# Mutating a minibinder against bacterial shikimate kinase

A tyrosine on the last strand of bacterial shikimate kinase lay among several side chains of a 77-residue minibinder. The binder paired its N-terminal segment with that strand and set its second helix in a neighbouring hydrophobic groove rimmed by lysines.

Target sequence: MEEIEFMNITLIGMPGAGKTTLGKKIARKLGFKFIDLDKKIEKKFKLRLSKIVDKLGEKKFLKEEEKAVLKLKRINNCVLAPGGSIVYSVKAMNLLKRISLVIFLRSSFAKIRRRVGDPVKRGVIGIKSKSLKKIYEERLPLYKKYADYILEI

Starting binder: MEKTLDLDALERNGYARLYRELRGRNIRIEATKEGDKIRYQIFDADTDELLDEQVSSSSDAALDIIEFLFRYWKKQR

Predicted complex (target, then binder):
């Protein structure tokens, strides 16, 4: 029987929550690798995130996010920053919970709205059919459900 | 019990806490400002037994608390 003690941290939260900035700081302090999943997807497609969403549509884009996470089942000593829509994938979130401490970086909608800027240009999933506020409200219970800890920042 | 640590409250009031259930045990995690340092403590919430603590000098409370939570998470595995 093989037991593996995974030593990873995953930061989840809305775009604009500070996942990348704080994730890089944590990785530096712990001597861990930092993995930005949006950047990995952009590198794969050689396009900005919003253009990938336009090209694939939301459903196929969410599958690409899920695939990117599922490739990570053997990583160790990493800080992961998946995109804000990863919480829509039960499979991806179950893996992340198994291999990492999951921390939700929570901010008020007012803070998120200010930090996001133009959500269309940022590629926020769902923005073409819902307001940013509706997306925030929809995702909040999902972030809470999957998080081991919530930091209000 | 809510698993949220409010870092704005820590800054404003010098104190923040959260509660969590882990493996049938209720724990309380506290952060207290002590001058330029922050004391992080984990208690058994039912008995008030101190289970772990760390004092850190830092300008970045979010970074410190995540490191502390991660170290405790590792110990519980």
């Amino acid at each position: 029987m093989e037991e593996i003690e995974f030593m990873n941290i995953t930061l989840i939260g809305m775009p604009g929550a500070g996942k990348t900035t704080l994730g890089k700081k944590i990785a530096r302090k712990l001597g861990f690798k930092f993995i930005d999943l949006d950047k990995k997807i952009e590198k794969k497609f050689k396009l900005r995130l919003s253009k990938i969403v336009d090209k694939l549509g939301e459903k196929k884009f969410l599958k690409e996010e899920e695939k990117a996470v599922l490739k990570l089942k053997r990583i160790n000593n990493c800080v992961l920053a998946p995109g804000g829509s990863i919480v829509y994938s039960v499979k991806a979130m179950n893996l992340l919970k198994r291999i990492s401490l999951v921390i939700f970086l929570r901010s008020s909608f007012a803070k998120i709205r200010r930090r996001v800027g133009d959500p269309v240009k940022r590629g926020v999933i769902g923005i073409k059919s819902k307001s940013l506020k509706k997306i925030y409200e929809e995702r909040l219970p999902l972030y809470k459900k999957y998080a081991d800890y919530i930091l209000e920042i | 019990m809510e698993k949220t640590l409010d870092l704005d409250a820590l800054e404003r009031n010098g104190y923040a806490r959260l509660y969590r259930e882990l493996r049938g045990r209720n724990i309380r995690i506290e952060a207290t400002k002590e001058g330029d340092k922050i004391r992080y403590q984990i208690f058994d919430a039912d008995t008030d037994e101190l289970l772990d603590e760390q004092v850190s000098s830092s300008s970045d409370a979010a970074l410190d608390i995540i490191e502390f939570l991660f170290r405790y998470w590792k110990k519980q595995r």

All structures and outcomes here were computed, and none was tested in the laboratory. Mutations were made in the binder, and each variant was compared with the baseline, the best design up to that point.

## Variant 1: L63M

L63M increased predicted affinity and became part of the baseline. In the binder's second helix, leucine and methionine both rested against target K25, I26 and K29. With the partners unchanged, the cause was uncertain, though flexible methionine may have fitted the lysines' hydrocarbon stems better.

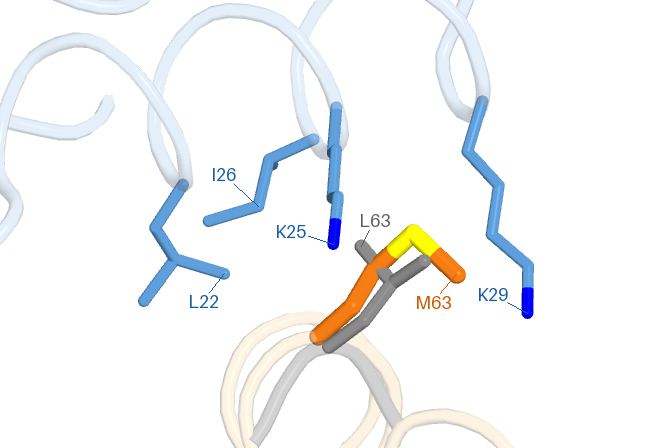
L63M beside target L22, K25, I26 and K29, with the old side chain gray, the new one orange and target residues blue. Dashes in these pictures mark polar contacts in a single prediction; only those that persist from model to model count as bonds in the text.

## Variant 2: K74M

With K74M, the design was much less likely to bind, by the model. Both residues touched target M7 from the second helix, so local contacts did not explain the drop. Farther away, binder L5 lost its backbone hydrogen bonds with target I150 and E152 and bonded to Y149 instead, suggesting that the strand pairing had slipped.

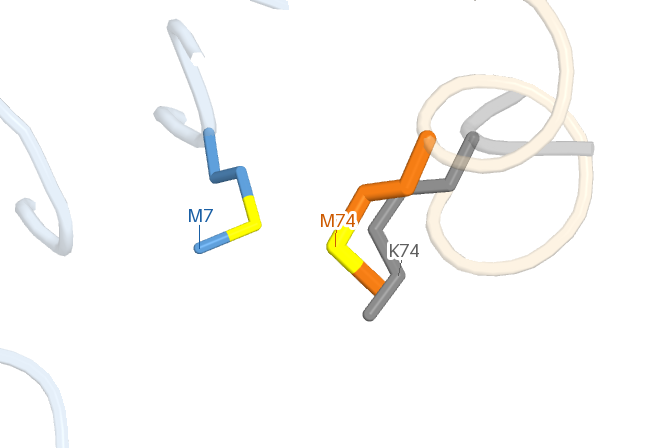
K74M next to target M7.

## Variant 3: L69V

Predicted affinity decreased sharply with L69V. Valine still reached target Y149, but binder R20 stopped packing against that ring and binder I66 lost target I9. A shorter, β-branched residue, less suited to a helix, may have loosened the surrounding packing.

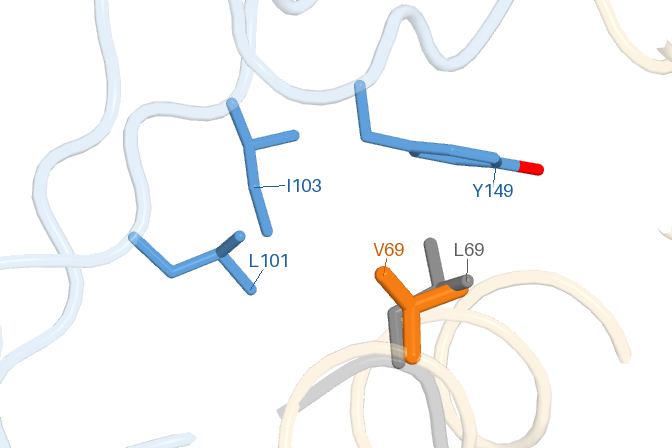
L69V with target L101, I103 and Y149.

## Variant 4: K3P

K3P made binding more likely, by the model, and was carried forward. The lysine, in the N-terminal loop, had hydrogen-bonded to the backbone of target K144 and A147. Proline gave up those bonds, kept the backbone pairing with I150 and lay against Y149, while binder E2 gained contact with I150. Its rigid ring may have held the segment in a shape suited to pairing.

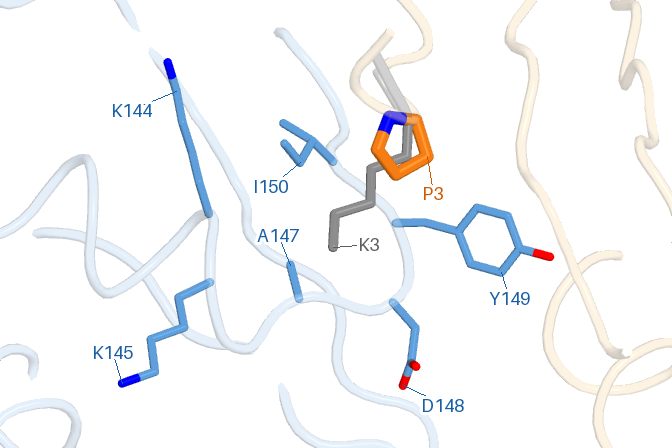
K3P beside target K144, K145 and A147 through I150.

## Variant 5: E67D

E67D caused a large decrease in predicted affinity. From the second helix, glutamate had touched target L30 and formed a salt bridge with K29. The shorter aspartate kept only nonionic contact with K29, and binder L5 lost its backbone bond with target I150. Either the missing bridge or the disturbed pairing could have contributed.

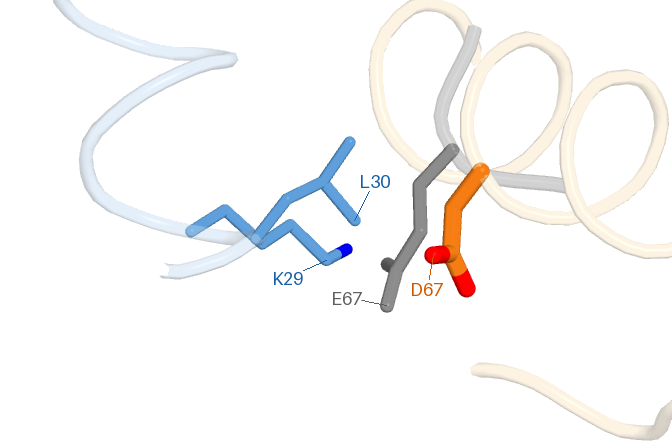
E67D facing target K29 and L30.

## Variant 6: R77Q

R77Q left predicted affinity about level, and the baseline stood. The binder's terminal arginine had touched target M7 and hydrogen-bonded to the backbone of R98. Glutamine retained only the M7 contact, so that bond appeared dispensable.

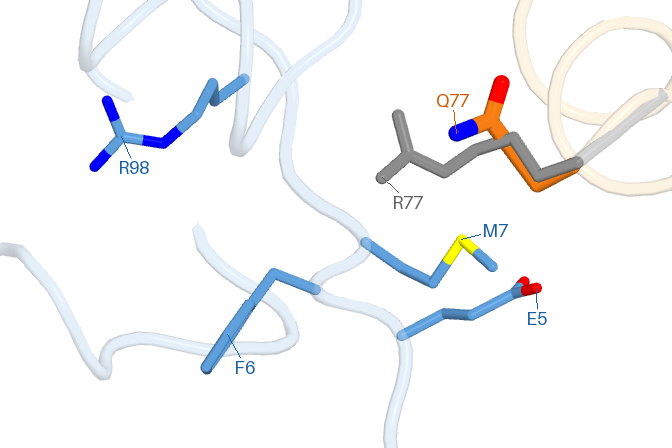
R77Q near target E5, F6, M7 and R98.

## Variant 7: A62V, E67L, F70L and R77L

Together, A62V, E67L, F70L and R77L made the design far less likely to bind, by the model. Binder L67 could not form a salt bridge with target K29, and L70 lost phenylalanine's contacts with target N8 and L30. V62 moved from target L22 to L151, and L77 from target M7 to F6. The binder shifted and its strand pairing changed, but no single mutation could be blamed.

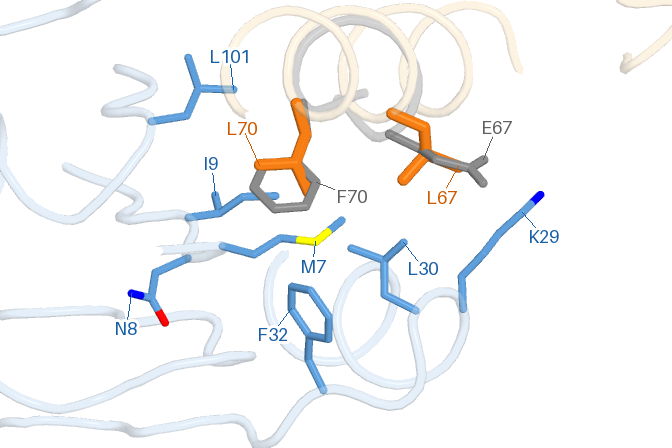
F70L and E67L among target M7, N8, I9, K29, L30, F32 and L101.

## Variant 8: F70M

F70M alone decreased predicted affinity steeply. Phenylalanine had filled a target pocket lined by M7, N8, I9, L30, F32 and L101. Methionine lost N8, L30 and F32, and the binder moved, breaking the backbone bonds from its L5 to target I150 and E152. The pocket probably favored a broad ring over a slender chain.

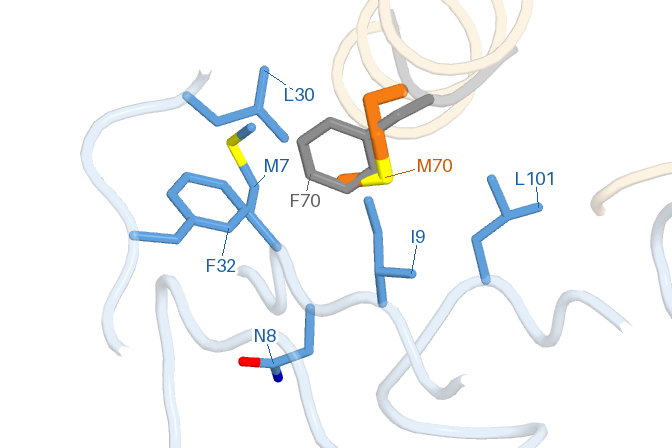
F70M with target M7, N8, I9, L30, F32 and L101.

## Variant 9: T4Y

By the model, T4Y left the design much less likely to bind. Threonine, on the binder's first strand, had touched target I150, and tyrosine reached R106 and E152 as well. However, binder P3 lost its backbone bond with I150 and its contact with Y149. The bulky ring may have gained surface at the expense of strand pairing.

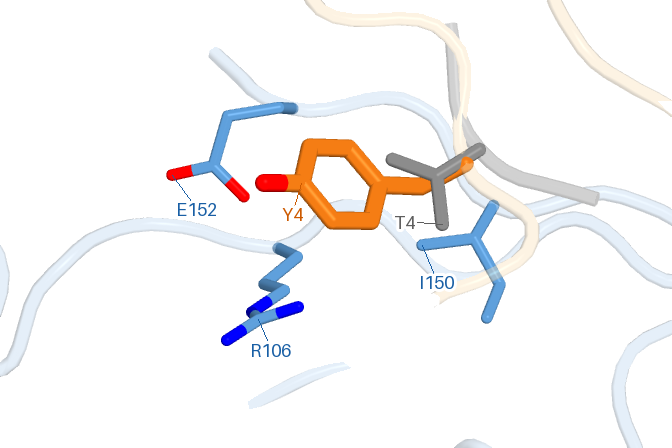
T4Y against target R106, I150 and E152.

## Variant 10: T4D, R20G, I27V and R77G

Predicted affinity fell a long way with T4D, R20G, I27V and R77G. Binder D4 placed a negative charge near target E152. G20, in the second strand, lost arginine's salt bridge with target D148 and its hydrogen bonds, and G77 scarcely reached the target. Binder V27 gained packing against target Y149. Charge repulsion and lost side chains were both plausible causes.

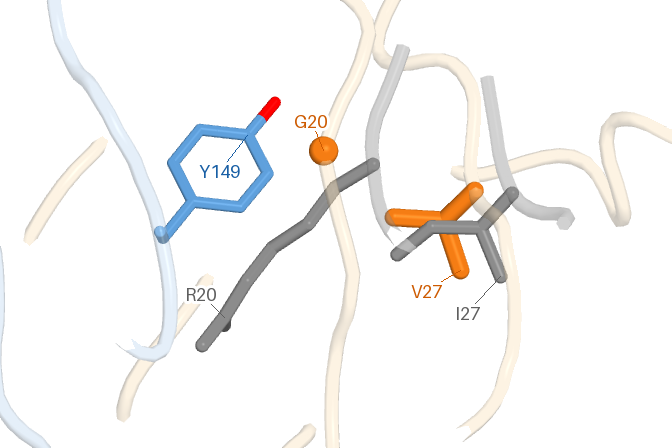
R20G and I27V near target Y149, with the old binder overlaid on the new pose.

## Variant 11: D8N, R20K, I29V and F70Y

The combination of D8N, R20K, I29V and F70Y increased predicted affinity and became the baseline. Binder Y70 hydrogen-bonded to the backbone of target M7 and still packed against M7, I9 and F32, though no longer N8, L30 or L101. Binder N8 and K20 gave up salt bridges with target K111 and D148, respectively, and binder V29 withdrew from target Y149. The new hydrogen bond may have helped, but its effect was not isolated.

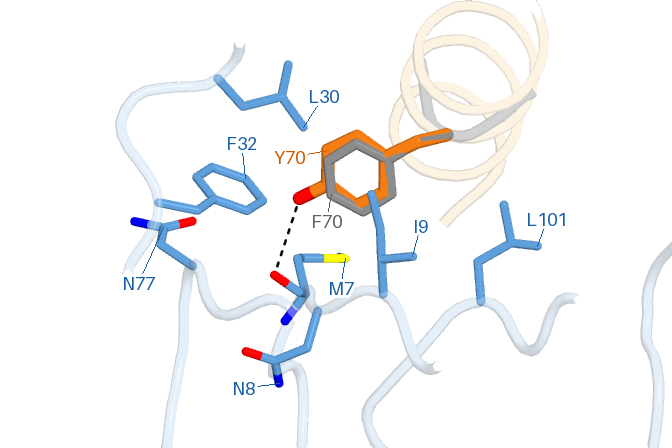
F70Y among target M7, N8, I9, L30, F32, N77 and L101.

## Variant 12: E2I

E2I decreased predicted affinity. Near the binder's N-terminus, glutamate had formed salt bridges with target R106 and K144. Isoleucine packed against K144, A147 and I150, which apparently did not replace the charge pairing in this basic patch.

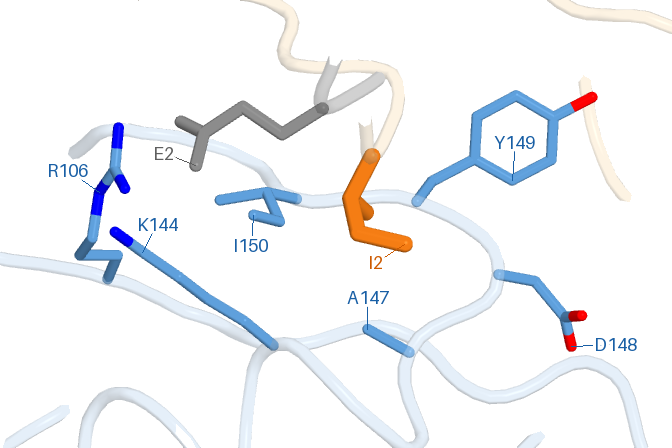
E2I beside target R106, K144 and A147 through I150.

## Variant 13: N8D, L18V, K20R and E67Y

A variant carrying N8D, L18V, K20R and E67Y was far less likely to bind, by the model. Binder D8 and R20 restored the salt bridges with target K111 and D148, and V18 still touched target Y149. Y67 lay against target K29 and L30 but lacked the charge to pair with K29. The restored bridges did not secure a gain, and the individual effects remained unresolved.

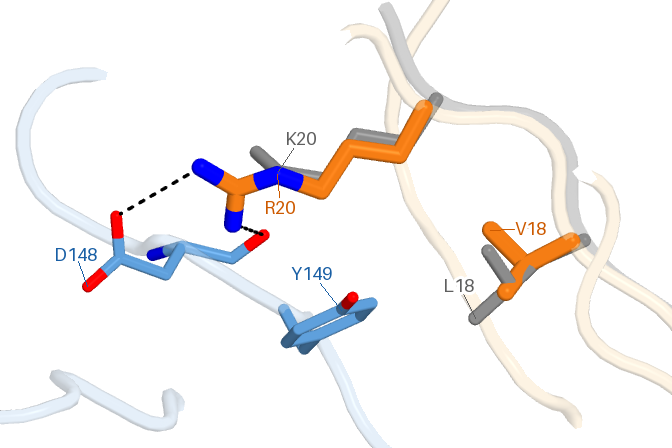
K20R and L18V next to target D148 and Y149.

## Variant 14: P3A, L18W, I27Q and Y70F

P3A, L18W, I27Q and Y70F brought a large drop in predicted affinity. Binder A3 lost proline's contact with target Y149 and backbone bond with I150, and binder E2 lost its salt bridges. W18 still met Y149, while Q27 had no lasting contact. F70 recovered its wider pocket contacts but lost the bond to target M7. A loosened N-terminus was one possible explanation.

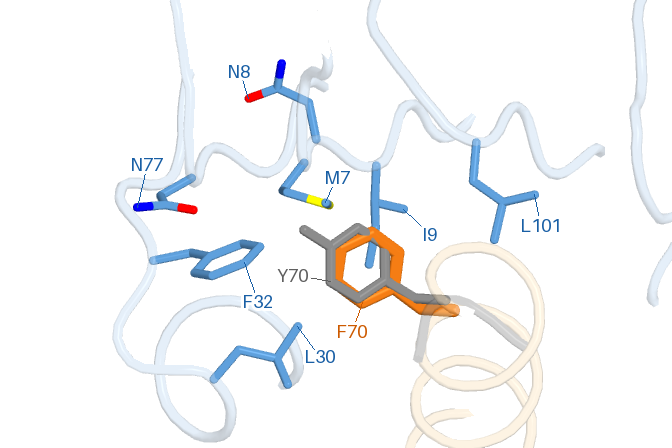
Y70F with target M7, N8, I9, L30, F32, N77 and L101.

## Variant 15: L7M, N8H, A62T and Y70W

Predicted affinity held about steady with L7M, N8H, A62T and Y70W, which were not adopted. In the first helix, binder M7 added packing against target L151 and E152, and H8 bonded to the backbone of target I153. T62 stayed on target L22. W70 lost the hydrogen bond to target M7 but reached L101. Gains and losses may have cancelled.

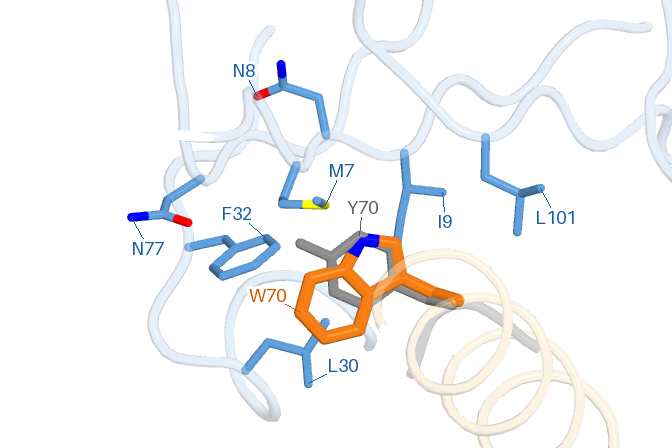
Y70W among target M7, N8, I9, L30, F32, N77 and L101.

## Variant 16: L5D

Binding became much less likely with L5D, by the model. Leucine's backbone had paired with target I150 and E152, whereas aspartate only grazed E152, and binder E2 lost its salt bridges. Aspartate is a poor strand former and shares the charge of E152, and either property could have undone the pairing.

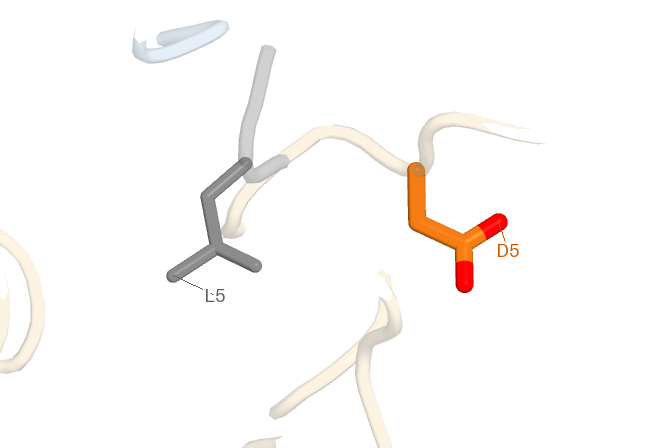
L5D, with the old binder overlaid on the new pose and no target residue near enough to draw.

## Variant 17: E67D

On this later baseline, E67D barely changed predicted affinity and was not kept. Aspartate again lost target L30, but this time preserved the salt bridge with K29. The contrast with variant 5 suggested that the shorter acid was tolerated when the surrounding structure let it pair with the lysine.

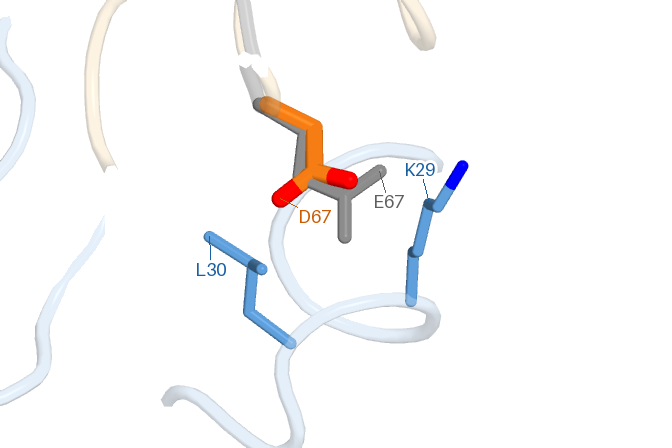
E67D beside target K29 and L30.

## Variant 18: D64E

D64E was about as likely to bind as the baseline, by the model, and was set aside. Both acids formed a salt bridge from the second helix to target K29, whose flexible side chain presumably accommodated either length.

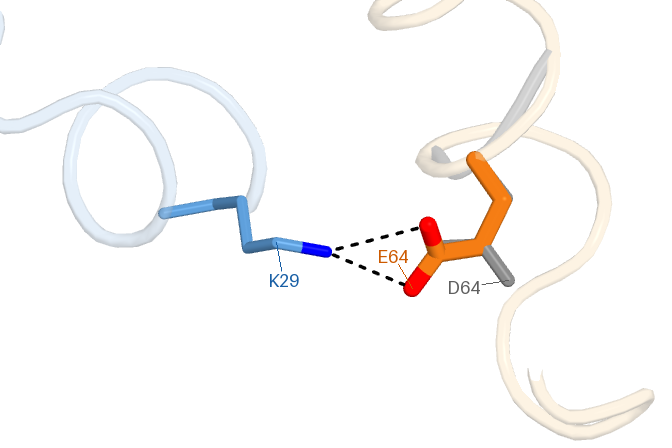
D64E facing target K29.

## Variant 19: T4Q

T4Q made no appreciable difference to predicted affinity, so threonine stayed. Glutamine kept the contact with target I150 and added hydrogen bonds to R106 and E152. Binder D6, however, came close to the like-charged E152, possibly offsetting them.

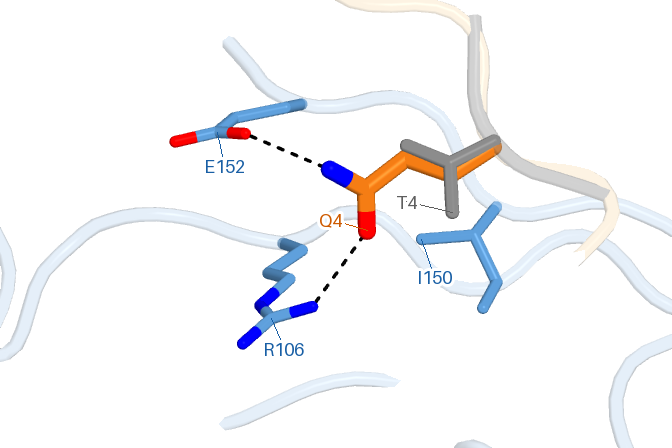
T4Q with target R106, I150 and E152.

## The final design

The best design was variant 11, carrying K3P, D8N, R20K, I29V, L63M and F70Y. Its predicted affinity was far above that of the starting binder, and its interface was modelled with confidence.

Final binder: MEPTLDLNALERNGYARLYKELRGRNIRVEATKEGDKIRYQIFDADTDELLDEQVSSSSDAAMDIIEFLYRYWKKQR

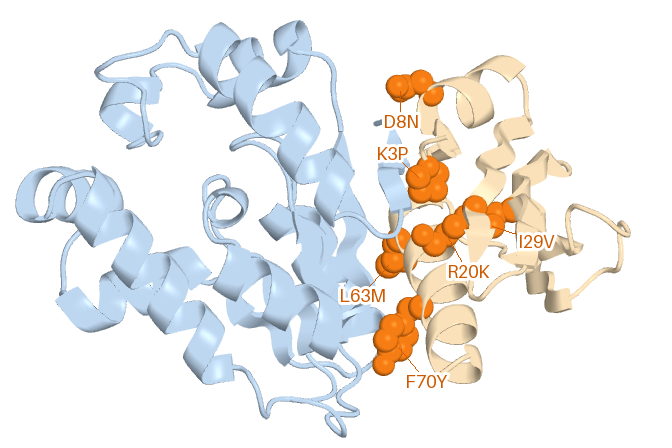
The final complex, with the target pale blue, the binder pale orange and side chains that differ from the start as orange spheres.

## What the predictions favored against this target

The predictions favored intact backbone pairing of binder P3, L5 and L7 with target I150 and E152, which many of the large losses disturbed. This segment did best with an acid at position 2 for target R106 and K144, proline at 3, threonine or glutamine at 4, and leucine at 5. Binder P3, L18, K20 and L69 surrounded target Y149.

In the groove, the model preferred methionine to leucine at binder position 63 and favored an aromatic ring at 70, facing target M7, I9 and F32. Binder I66 packed centrally and W73 covered target L101, though neither was varied. Acids at binder positions 60, 64 and 67 met target K25 and K29, with glutamate the safer choice at 67.

The predictions argued against isoleucine at binder position 2, tyrosine at 4, aspartate at 5, valine at 69, and methionine at 70 or 74. Extra contacts alone did not reliably increase predicted affinity, particularly when they came at the cost of strand pairing.